# A minibinder for an Aeromicrobium ACT domain-containing protein

The target was an ACT domain-containing protein from Aeromicrobium.

Target sequence: MNQQVRPRPAEAGPRAYVVTVSVTANDHGADLLTIASVLHRRGVQVVEADLARPVDGCRVFSATIVSDPARAWTVLRTLENRVDVLGADLFEALDTRVRLAS

Starting minibinder: SESSREVLIAIQKFDAFLSAVDRRAASMSPEERERLKARYVREAARYLGEGYSFEEAIARLRAEYLRSN

All structures and binding outcomes described here were computed predictions, not measurements.

## The edge of the site and the helix 1 face

The first mutant, Gly49Ala in binder helix 2, was predicted to bind about as well as the start. Glycine had only grazed target Asp27 and His28, while the added methyl rested against His28, apparently to little effect. The starting sequence remained the working design.

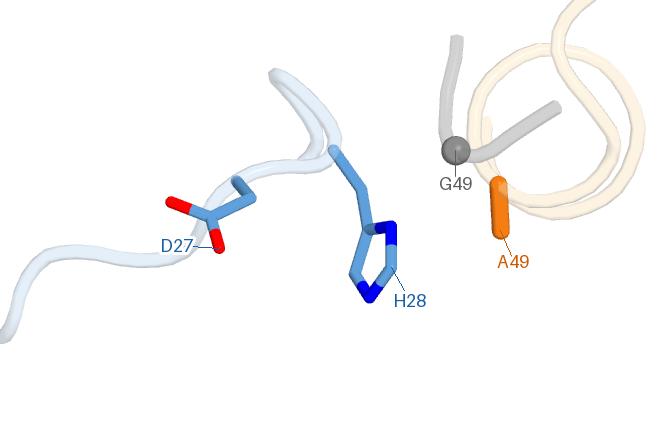
Gly49Ala beside target Asp27 and His28, with the old residue gray, the new one orange and the target's residues blue. The close-ups each come from a single predicted structure, whose polar contacts are dashed; the text follows the consensus of the predictions, so the two can differ.

Ser4Val + Phe14Ala + Phe54Leu was far less likely to bind, by the model, and could not be placed reliably. In helix 1, Ser4 had hydrogen-bonded to target Asp50 and Phe14 had covered target Leu33; in helix 3, Phe54 had lain against target Leu32 and Leu33. The hydroxyl and both rings went together, so their costs could not be separated.

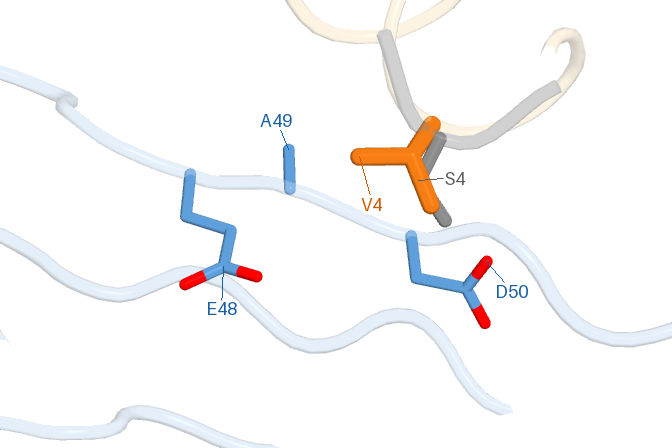
Ser4Val with target Glu48, Ala49 and Asp50.

Predicted binding was also far weaker for Ser4Tyr + Val7Met + Asp22Ser, which had no dependable pose. Binder Val7 had fitted against target Leu32 and the strand from Ala49 to Leu51, where larger residues at 4 and 7 may have been crowded. Shortening binder Asp22 may also have broken its hydrogen bond to target His40.

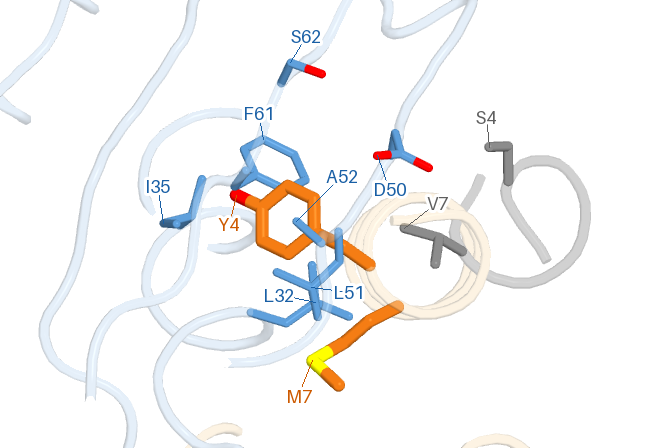
Val7Met and Ser4Tyr laid onto the earlier pose, near target Leu32, Asp50, Leu51 and Phe61.

Ser19His, further along helix 1, left predicted binding essentially unchanged. The imidazole leaned on target His40, which serine had scarcely reached, but the mutation was not kept.

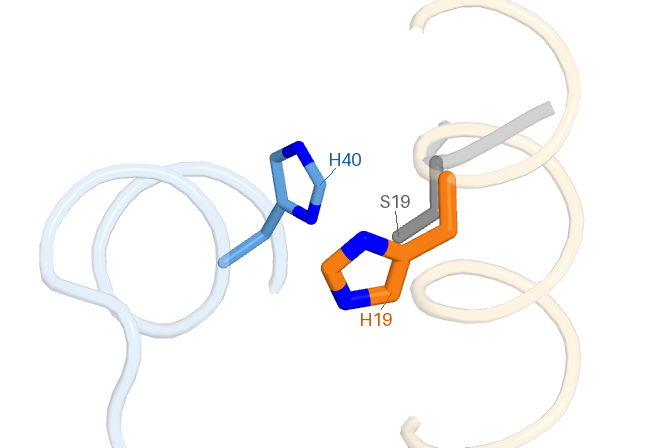
Ser19His next to target His40.

Leu18Phe was predicted to bind more tightly and became the working design. Leucine had touched target Ser37 and His40, whereas the ring engaged only His40. One turn away, binder Phe14 gained target Ala36, Ser37 and His40, although binder Val7 lost target Leu32 and binder Ile11 lost target Ala36. The benefit plausibly came from the two phenylalanines settling together along the target helix.

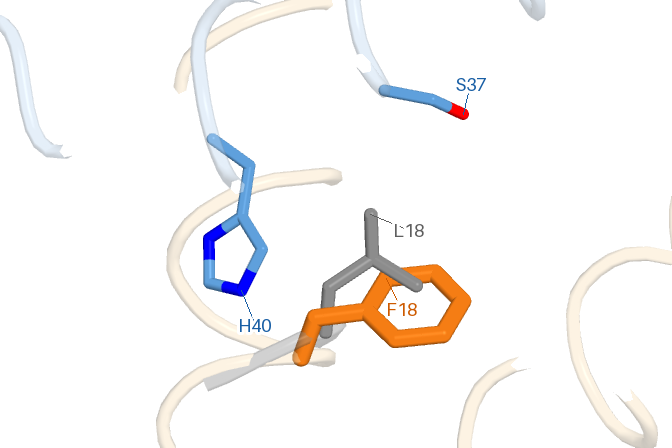
Leu18Phe with target Ser37 and His40.

## The target helix from Leu32 to Arg41 and the neighboring strand

With Phe54Tyr, the design was predicted to bind more weakly. Tyrosine kept target Leu32 but let go of Leu33, as did binder Ala44, and binder Phe14 slipped off target His40. A hydroxyl is costly to bury without a partner and probably suited this leucine patch poorly.

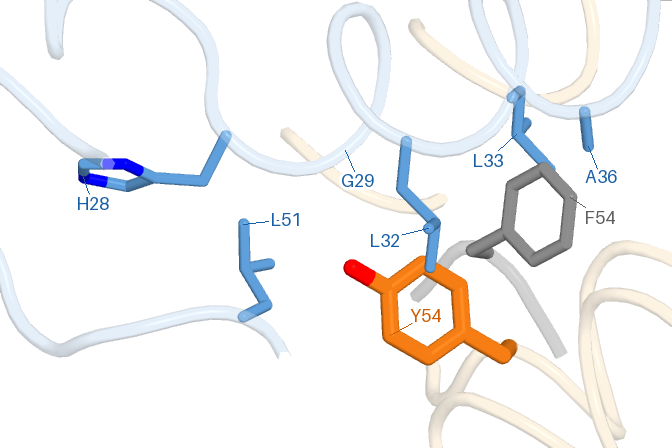
Phe54Tyr among target Gly29, Leu32, Leu33 and Ala36.

The model judged Val7Ser + Glu34Tyr + Val41Tyr less likely to bind. Binder Ser7 traded packing against target Leu51 for a hydrogen bond to its backbone. In helix 2, Tyr41 reached target Ser37 as well as Leu33, but the salt bridge from Glu34 to target Arg41 disappeared, along with the bond from binder Lys37 to target His40. The new contacts seemingly did not repay those losses.

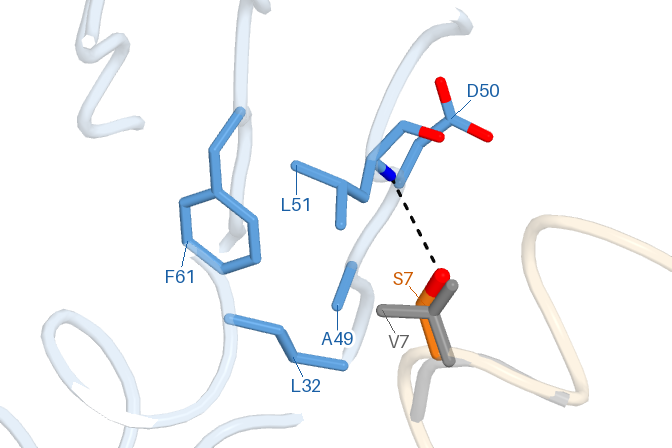
Val7Ser near target Ala49, Asp50 and Leu51.

Asp15Asn + Glu34Ser + Ala44Gln was predicted to bind far more weakly, with no trustworthy pose. It neutralized the binder carboxylates that had faced target His40 and Arg41, and put a long polar side chain where Ala44 had sat against target Leu33. Any of these could have contributed.

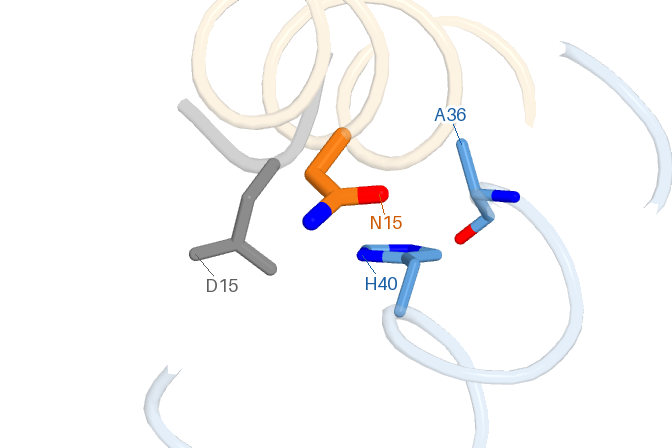
Asp15Asn with target Ala36 and His40.

Asp15His alone made no appreciable difference to predicted binding and was set aside. Histidine preserved the hydrogen bond to target His40 and added packing against it, suggesting that this position did not need a negative charge.

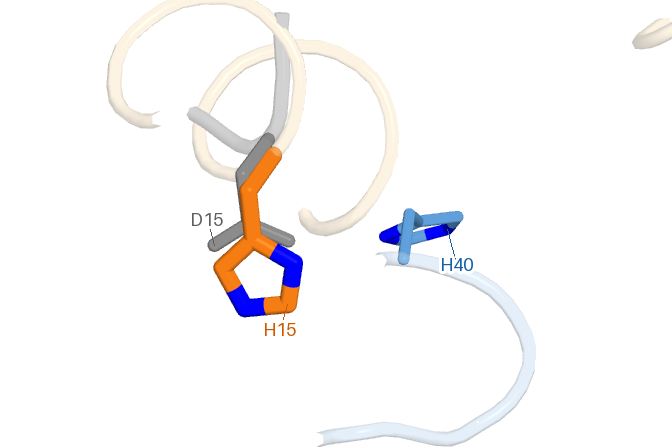
Asp15His opposite target His40.

For Ser4Asp + Asp15Arg + Phe54Trp, the model found binding far less likely and gave no convincing complex. Possible causes included an acid facing target Asp50, a long cation replacing a partner of target His40, and a larger ring at the leucine patch.

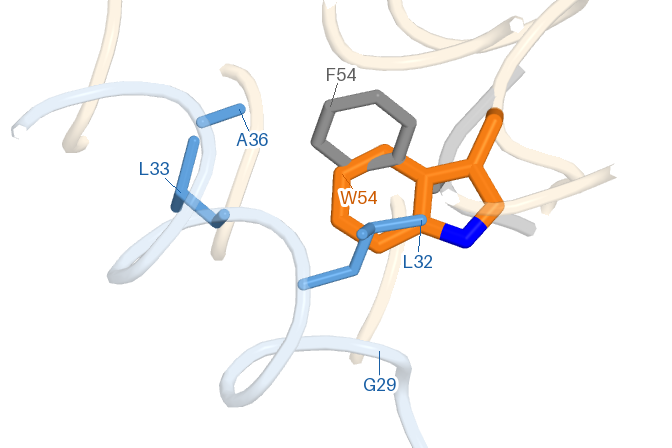
Phe54Trp laid onto the earlier pose, with target Gly29, Leu32, Leu33 and Ala36.

Gly49Ala, now on the Phe18 background, again left predicted binding about level. Glycine had brushed target His28, and alanine found no lasting contact, so the working design stood.

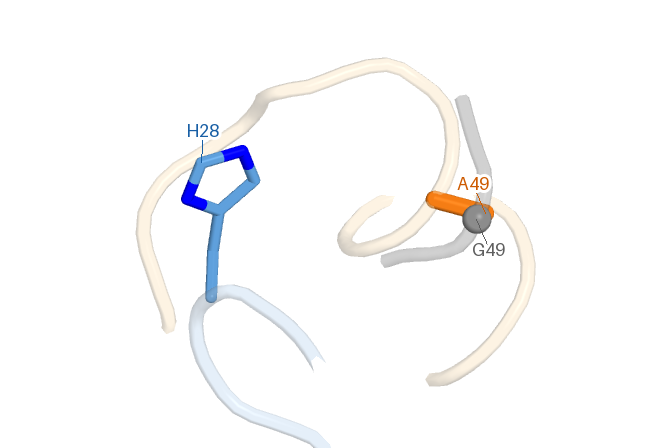
Gly49Ala near target His28.

Phe54Trp by itself was predicted to bind far more weakly. The indole still touched target Leu32 and Leu33, and only the contact between binder Phe14 and target His40 was lost. Extra bulk may have disturbed how the helices sat, but the contacts did not explain so large a drop.

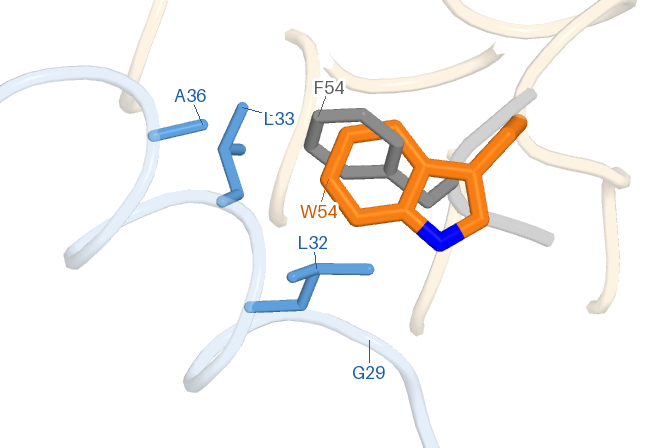
Phe54Trp with target Gly29, Leu32, Leu33 and Ala36.

Lys13Asp + Asp15His + Gly49Ala was predicted to bind more tightly, and all three mutations joined the working design. Binder position 13 stayed clear of the target, His15 kept the bond to target His40, and binder Ala49 only skimmed target His28. Binder Ile11 newly reached target Leu39. Since the other two mutations had been neutral singly, Lys13Asp or the combination presumably mattered, though the contacts offered no clear mechanism.

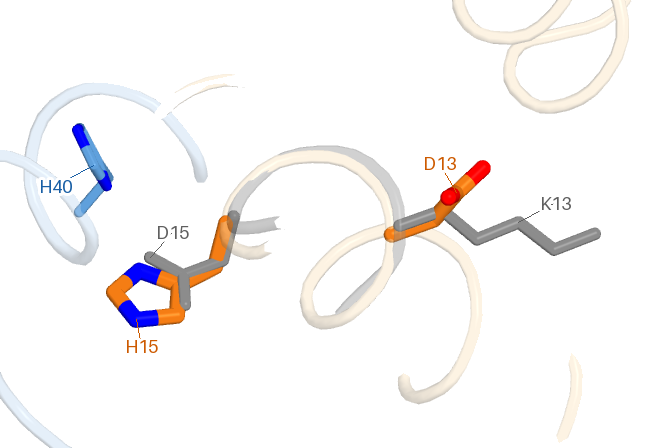
Asp15His and Lys13Asp, shown with target His40.

## The target's Val46 strand and Gly29 loop

Weaker binding was predicted for Leu8Ser + Asp22Glu + Val41Ala. Binder Leu8 had spanned target Val46 to Ala49; serine packed only against target Glu48 and bonded to the backbone of target Ala49. Nearby, binder Ser4 lost its bond to target Asp50. Binder Glu22 still bonded to target His40, but Ala41 hardly reached target Leu33. Backbone hydrogen bonds appeared a poor exchange for nonpolar cover.

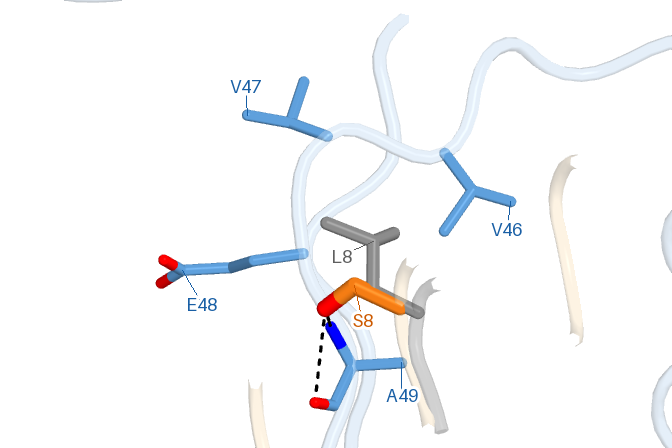
Leu8Ser along target Val46, Val47, Glu48 and Ala49.

Phe18Ala + Ala45Asp + Leu48Gly was much less likely to bind, by the model, and the binder shifted on the target. Leu48 in helix 2 had covered target Gly29 and Leu33, whereas neither Gly48 nor Asp45 held a contact. Binder Ala18 still touched target His40, but Phe14 lost target Ser37 and His40. Reduced packing and a more flexible helix were both plausible causes.

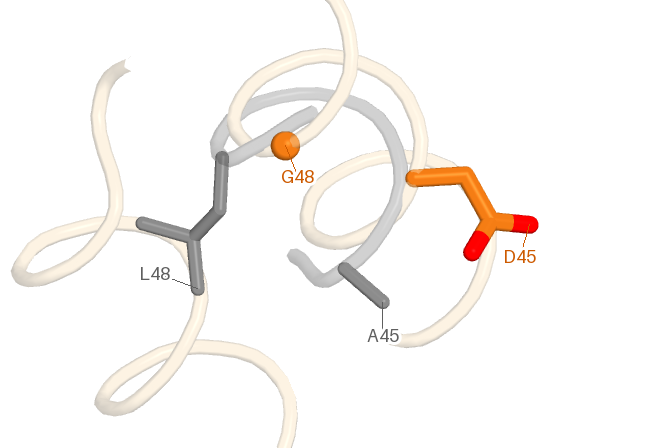
Leu48Gly and Ala45Asp, with the old binder laid onto the new pose.

Ser4Asp + Leu48Phe + Phe54Leu sharply weakened predicted binding. Binder Phe48 and Leu54 retained their predecessors' partners, and Phe48 added target His28. Binder Asp4, however, replaced a hydrogen bond with a negative charge close to target Asp50. Repulsion was the most visible suspect, although no mutant tested it alone.

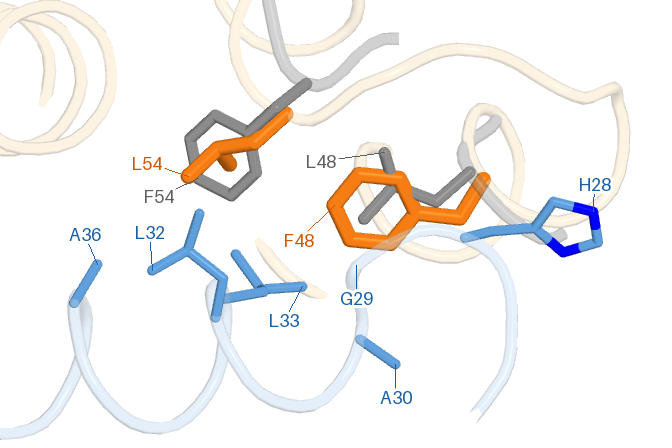
Leu48Phe and Phe54Leu around target His28, Gly29, Leu32 and Leu33.

Gln12Ala + Phe18Leu + Leu48Pro was predicted to bind far more weakly. Binder Gln12 had hydrogen-bonded to the backbone of target Val46, which alanine's methyl could not do. Binder Leu18 returned to target Ser37 and His40, undoing an earlier favorable mutation. Proline left target Gly29 and Leu33 for a glancing touch on Asp31, and may have distorted helix 2.

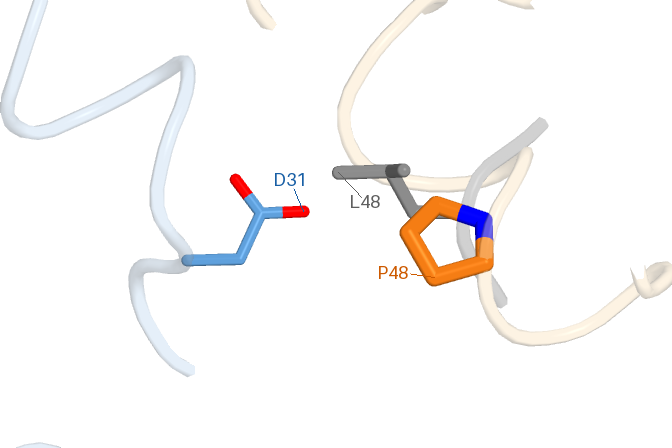
Leu48Pro near target Asp31, with the old binder laid onto the new pose.

## The whole interface

The best design carried Lys13Asp + Asp15His + Leu18Phe + Gly49Ala. It was predicted to bind far more tightly than the start, through a confidently modelled interface.

Final sequence: SESSREVLIAIQDFHAFFSAVDRRAASMSPEERERLKARYVREAARYLAEGYSFEEAIARLRAEYLRSN

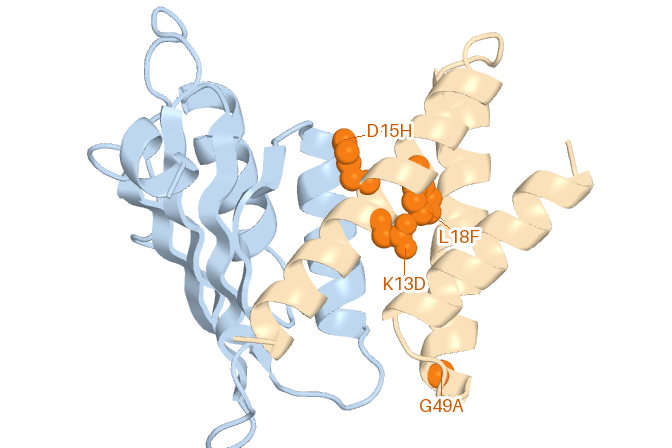
The final complex, with the target pale blue, the binder pale orange and the side chains changed from the start as orange spheres.

Along the target strand, the predictions favored nonpolar Val7 and Leu8 on the binder, flanked by neutral hydrogen-bonding residues: Ser4 for target Asp50 and Gln12 for the backbone of target Val46. Binder Ile11, never mutated, sat among target Leu32, Leu39, Val46 and Phe61.

Around target His40, they favored aromatic binder residues at 14 and 18, with polar partners at 15, 22 and 37; either aspartate or histidine served at 15. Over target Leu32 and Leu33, they favored a hydrophobic cover from binder Phe14, Val41, Ala44, Leu48 and Phe54.

The clearest things to avoid were tyrosine and especially tryptophan at binder position 54, each tested alone. Less certainly, because the evidence came from combined mutations, the predictions disfavored an acid at 4, serine at 7 or 8, and glycine or proline at 48.